# Fitting a minibinder to TusD

How does a small protein hold a surface that needs both hydrogen bonds and nonpolar cover? The target, sulfurtransferase complex subunit TusD from Buchnera aphidicola, presents a strand edge flanked by helices, with greasy side chains close to charged ones. All structures and binding effects here are computational predictions, not measurements.

Target sequence: MKYMLVITGPIYGNQNAITGLLFARNLFSSGNNISSIFFYCNGVTNANINYSPDYNEFNLLQAWIDLHKKFRVKLKICTSAALRRGVISNKKKNMNQISIHFQFIGLIEIVQEMKNCDRIIQF

Starting binder, 69 residues: SFYDDLPEEDKEFLVDFYRNVIEPYLGIKLKTRDEILDWFEKQGIFAFPYKDPASMKKLKARLKKLENQ

Backbone model:
């Protein structure tokens, strides 16, 4: 089965993004494919490099990056949702808020990618 | 309920995910399929099988609602 995961849960504040990560790990361990993981709504906060958990807290941002590196799954962040929430780079201040492992995408393009998936799960 | 219209294959997939992954992770045992599906609904987690013609409409409506709070 070929999946797309839509993460709307924030990096901090509820369990939905973590549940999405566990779901992605389970899919890969069972021989399924994930075309991309799409971060929308409050889910765009998952890409913020200024997220700084304490030493003994689970680092969800690093977990997304590790998943991407291990399985080559694409991490895609909605451009407009990120802009609306101020999750952007300020080039003049050299203040990049978004991890380089995430790529921007528009809603029209991601909807076209959904056509190649068997299931879409929104977290 | 949103899950009442979901195909049986997709319901069983979510149930299997809960029992194999979520239950060991959270330690919360749910006895019936309906309790497990209710848990997903209460979390706001939804599956959209693409072969269902209404799935993209439902997904787009859901995402618009979430973005507008």
């Amino acid at each position: 089965m070929k999946y797309m995961l839509v993460i709307t849960g924030p990096i901090y504040g509820n369990q939905n993004a973590i549940t999405g990560l566990l779901f992605a790990r389970n899919l890969f361990s069972s021989g399924n494919n994930i075309s991309s993981i799409f971060f929308y709504c409050n889910g765009v906060t998952n890409a913020n490099i200024n997220y700084s958990p304490d030493y003994n807290e689970f680092n969800l941002l690093q977990a997304w990056i590790d998943l991407h590196k291990k399985f080559r799954v694409k991490l895609k962040i909605c451009t407009s949702a990120a802009l609306r929430r101020g999750v952007i780079s300020n080039k003049k201040k050299n203040m990049n808020q978004i991890s380089i492992h995430f790529q921007f995408i528009g809603l029209i393009e991601i909807v076209q990618e959904m056509k190649n998936c068997d299931r879409i799960i929104q977290f | 309920s949103f899950y009442d219209d979901l195909p049986e294959e997709d319901k069983e997939f979510l149930v299997d995910f809960y029992r194999n992954v979520i239950e060991p992770y959270l330690g919360i045992k749910l006895k019936t399929r309906d309790e497990i599906l209710d848990w997903f609904e209460k979390q706001g987690i939804f599956a959209f099988p693409y072969k269902d013609p209404a799935s993209m409409k439902k997904l787009k409506a859901r995402l618009k609602k979430l973005e507008n709070q």

The binder's strand pairs with the target's I120 and Q122. Its first helix lies against the target's L22 and F23, and its third against M114 and Y40. Each variant makes one change to the template, the best binder so far.

## The helices and loops

Does R to I at position 62 make a better or a worse binder?

Result: Neither; predicted binding stays comparable. In the third helix, arginine hydrogen-bonds to the target's Q122, which isoleucine only grazes. The binder's L59 gains contact with Q122, perhaps compensating. The template stays.

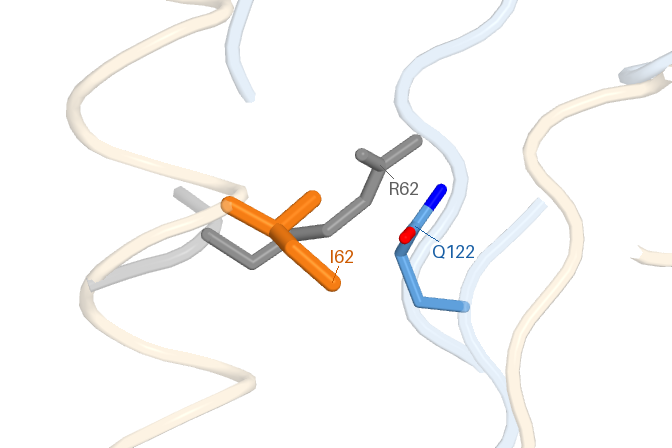
R to I at position 62 beside Q122, with the old side chain gray, the new one orange and target residues blue. Here and below, any dashes link polar atoms that lie close in one sampled model; the text counts only contacts that most of the models share.

How does Q to H at position 43 affect the favourability of binding?

Result: It goes up in the prediction, and this variant becomes the template. At this second-helix position, both residues make a backbone hydrogen bond with the target's N16. The binder's F13 newly reaches the target's I121, but the local contacts do not explain the gain.

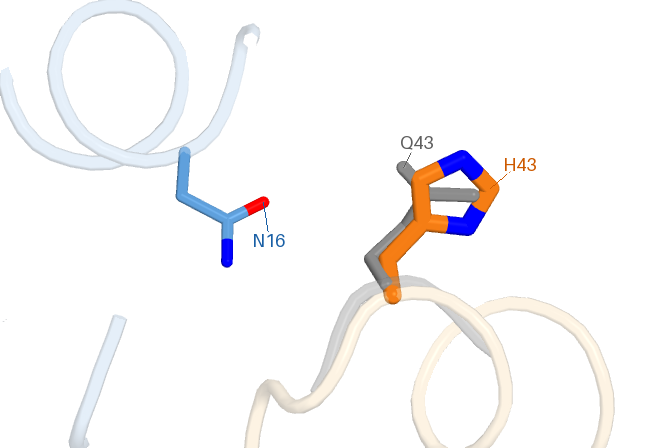
Q to H at position 43, with the target's N16.

Should we expect I to T at position 22 to leave binding intact, or alter it?

Result: Leave it intact, as modelled. This first-helix isoleucine just brushes the target's T19, and the smaller, polar threonine makes no lasting contact. There seems little to lose, and the template stands.

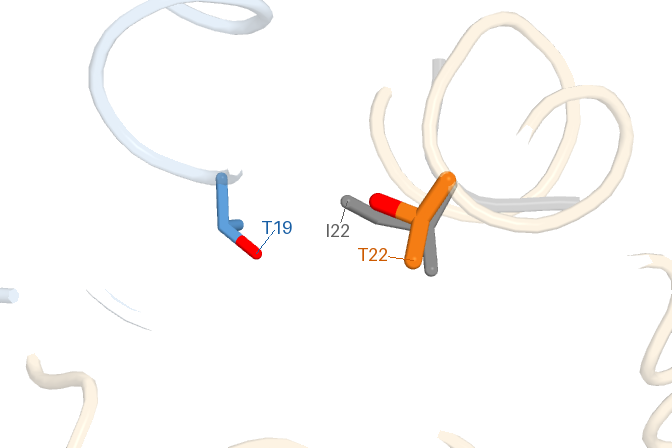
I to T at position 22, with the target's T19.

Does Y to V at position 50 improve binding, or is it a liability?

Result: It improves predicted binding, giving a new template. In the loop after the strand, tyrosine touches the target's K115 and D118 and pairs backbones with D118. Valine keeps all this and adds the target's C117, R119 and I120. Although some contacts elsewhere fade, a compact, branched side chain probably nestles against the strand edge better than a long aromatic one.

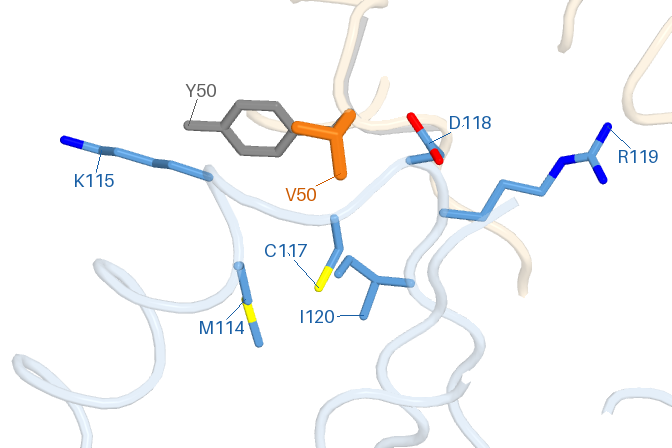
Y to V at position 50, with the target's M114, K115 and C117 through I120.

Is the binder better or worse with A to K at position 54?

Result: Neither; it is predicted to be comparable. Neither residue at this third-helix position engages the target steadily, so the added charge apparently finds no partner. We keep the template.

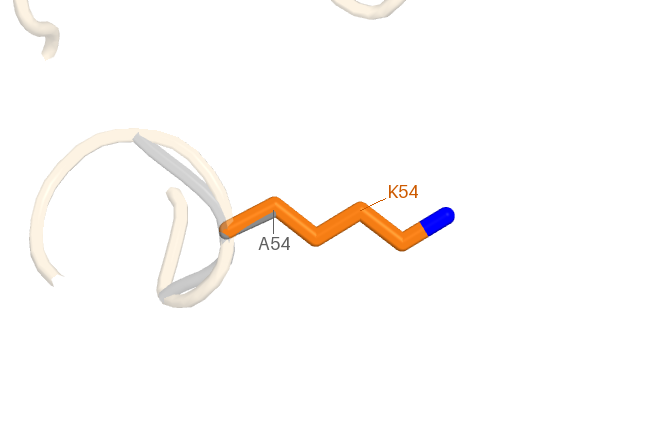
A to K at position 54, with no target residue close enough to draw.

What does R to H at position 62 do to the favourability of binding?

Result: It is essentially unaffected in the model. Histidine preserves the hydrogen bond to the target's Q122 while giving up arginine's close contact along that residue. The template keeps arginine.

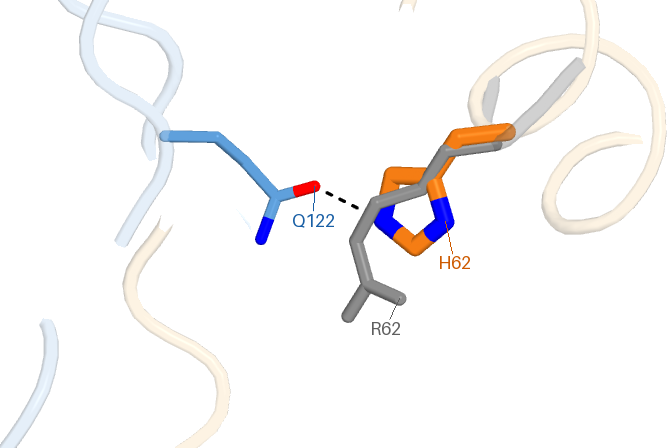
R to H at position 62, with the target's Q122.

Will F to Y at position 17 preserve binding, or shift it?

Result: Preserve it, by prediction. Either ring rests against the target's F23 from the first helix. The aromatic contact survives, the extra hydroxyl brings no evident benefit, and phenylalanine stays.

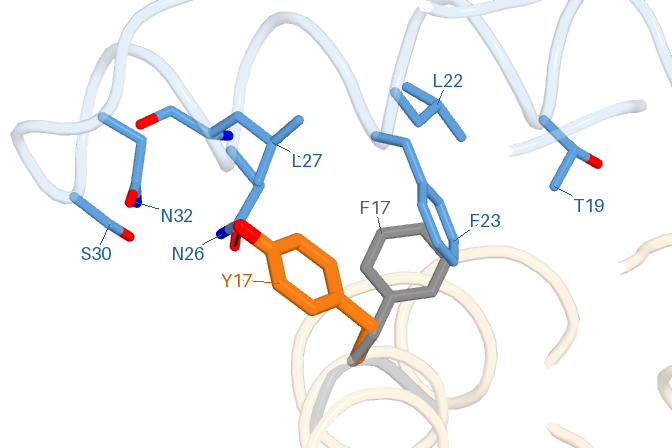
F to Y at position 17, with target residues including T19, L22, F23 and N26.

Is H to S at position 43 an improvement or a liability?

Result: Neither; the computed effect is neutral. Serine retains the backbone hydrogen bond with the target's N16, and the binder's E67 gains a salt bridge to the target's R84. Histidine stays, though its ring is apparently not essential.

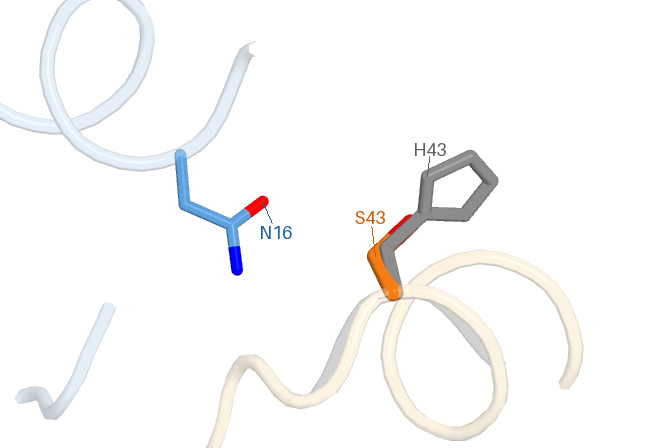
H to S at position 43, with the target's N16.

## Around the target's R119

Do we get a better or a worse binder from A to M at position 47?

Result: A better binder is predicted, and it becomes the template. Alanine in the strand scarcely reaches the target's I120 and I121, whereas methionine lies against R119 and I121. Its flexible, nonpolar chain plausibly fills space beside the isoleucine and the arginine's hydrocarbon stem. The first helix also adjusts: F17 gains the target's T19 and L22, while F13 loses Y3 and R119.

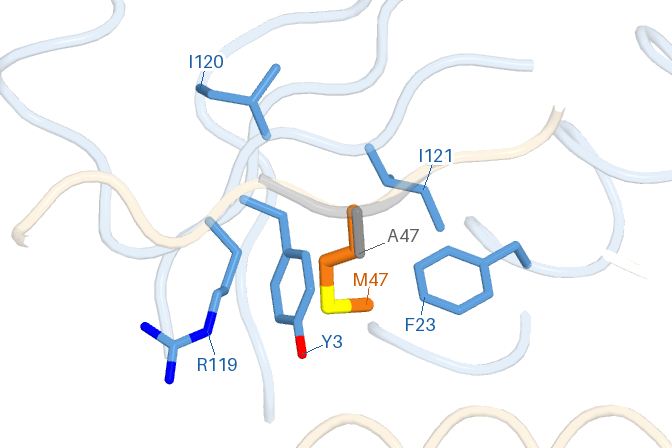
A to M at position 47, with the target's Y3, F23, R119, I120 and I121.

How does the favourability of binding respond to E to Y at position 9?

Result: The prediction barely moves. This first-helix glutamate forms a salt bridge with the target's R119; tyrosine instead touches the target's M1. The new contact may offset the lost charge pair, or the binder's D10 may suffice for R119. The template is unchanged.

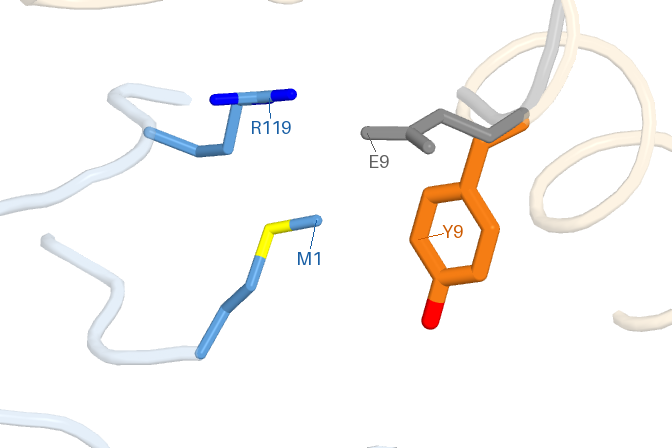
E to Y at position 9, with the target's M1 and R119.

## Around the target's Q122

Should we expect binding to survive R to D at position 62, or to shift?

Result: It is predicted to survive largely intact. The short, acidic aspartate loses arginine's hold on the target's Q122, and other contacts rearrange. Together with isoleucine and histidine, this suggests that position 62 contributes little on balance. Arginine remains.

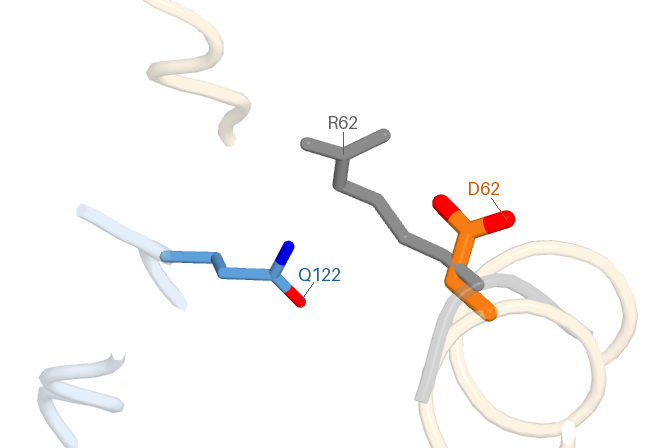
R to D at position 62, with the target's Q122.

Does G to N at position 44 help binding or hinder it?

Result: Neither; it is modelled as neutral. The loop keeps its backbone hydrogen bond with the target's Q122, so it seems to tolerate a side chain here, although the binder's I45 loses touch with the target's N16. Glycine stays.

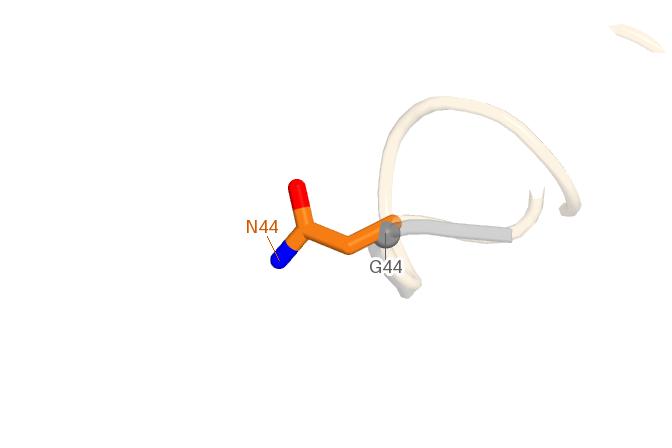
G to N at position 44, with no target residue close enough to draw.

Would I to M at position 45 yield a better or a worse binder?

Result: Neither; expected binding is comparable. This loop isoleucine touches the target's N16, T19, I121 and F123, and methionine keeps all but I121. Either nonpolar shape seems able to cover the patch, and the template holds.

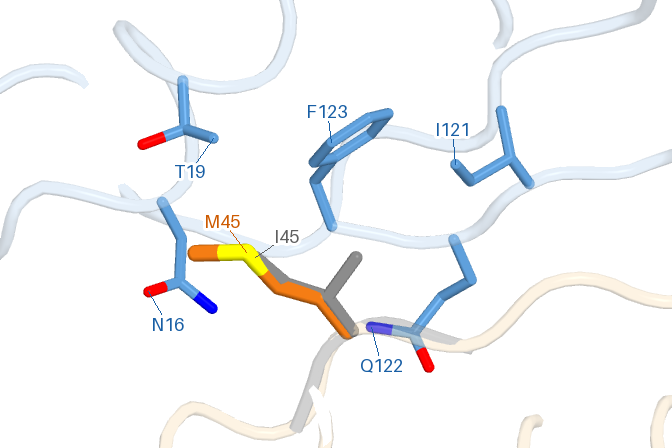
I to M at position 45, with the target's N16, T19, I121, Q122 and F123.

## The strand and the third helix

How is the favourability of binding affected by P to N at position 49?

Result: It stays about level in the calculation. Both strand residues lean on the target's R119, and asparagine adds a hydrogen bond to it. That bond may merely replace one with water, and some third-helix contacts lapse. Proline is retained.

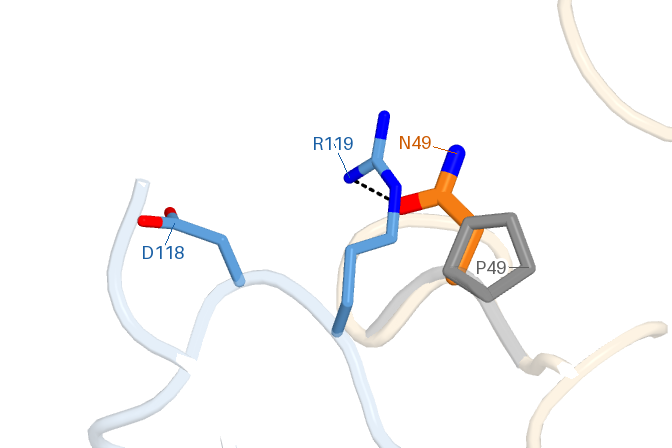
P to N at position 49, with the target's D118 and R119.

Does K to A at position 60 leave binding intact, or alter it?

Result: It leaves predicted binding intact. Lysine only skims the target's V111 from the third helix, and alanine has no stable contact. Removing so marginal a contact presumably costs little. The template stays.

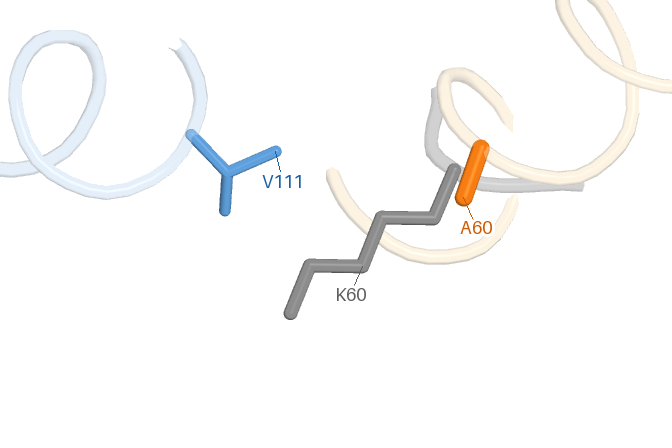
K to A at position 60, with the target's V111.

Is F to S at position 48 a gain for binding, or a liability?

Result: Neither; the prediction is neutral. Serine loses the ring's nonpolar contact with the target's I120 but keeps the backbone pairing with it. This suggests that the main chain matters more here than the ring. We keep phenylalanine.

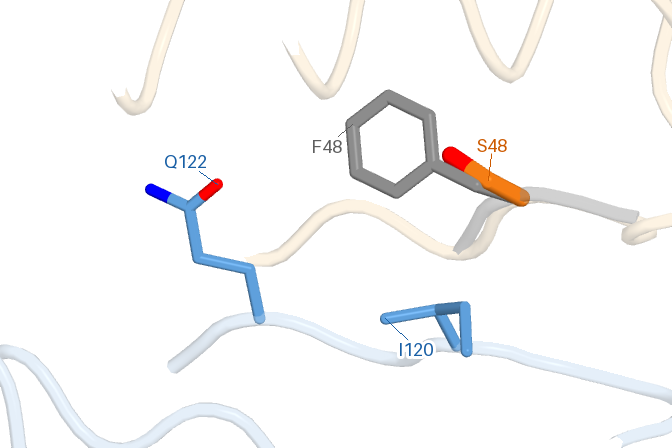
F to S at position 48, with the target's I120 and Q122.

Does L to R at position 63 turn this into a better or a worse binder?

Result: Neither; modelled binding stays comparable. Arginine still lies against the target's Y40, perhaps using its hydrocarbon stem as leucine uses its side chain, but the backbone hydrogen bond to Y40 disappears. Leucine remains.

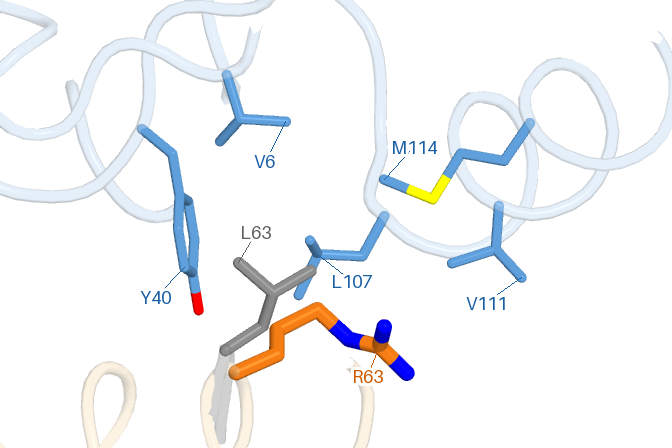
L to R at position 63, with the target's V6, Y40, L107, V111 and M114.

## The whole interface

The best design combines Q to H at position 43, Y to V at position 50 and A to M at position 47. It is predicted to bind far better than the starting binder, with a confidently modelled interface.

Final sequence: SFYDDLPEEDKEFLVDFYRNVIEPYLGIKLKTRDEILDWFEKHGIFMFPVKDPASMKKLKARLKKLENQ

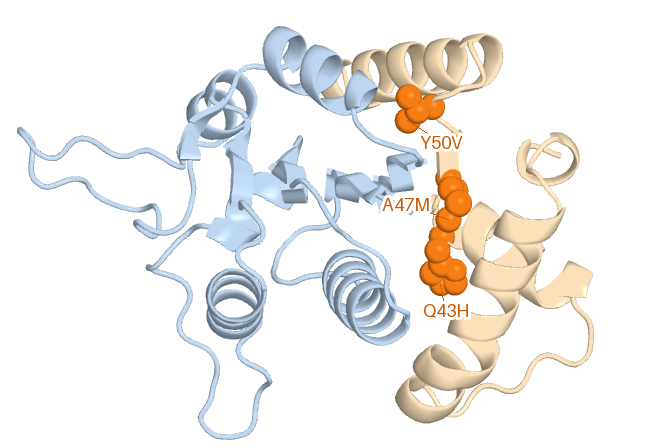
The final complex, with the target pale blue, the binder pale orange and side chains that differ from the start as orange spheres.

What does this target want? The predictions favor backbone pairing of binder positions 46, 48 and 50 with the target's Q122, I120 and D118, backed by well-fitted nonpolar side chains: a long, flexible one at 47 and a compact one at 50. They also favor histidine over glutamine at 43, with serine comparable to histidine, for reasons that remain unclear.

Around that core, the modelled binder puts aromatic rings at 13, 17 and 25 against the target's helix bearing L22 and F23. Nonpolar side chains at 45 cover the target's F123, and those at 56 and 59 cover M114 and I120. Acidic residues at 9, 10 and 67 meet the target's R119 and R84. Several of these positions are never varied, so their importance is inferred from structure alone.

The predictions argue against leaving alanine at 47 or a bulky tyrosine at 50. They give little reason to chase an extra hydrogen bond at 49 or to fine-tune positions 22, 54, 60 and 62, though changes tolerated singly may not be tolerated together.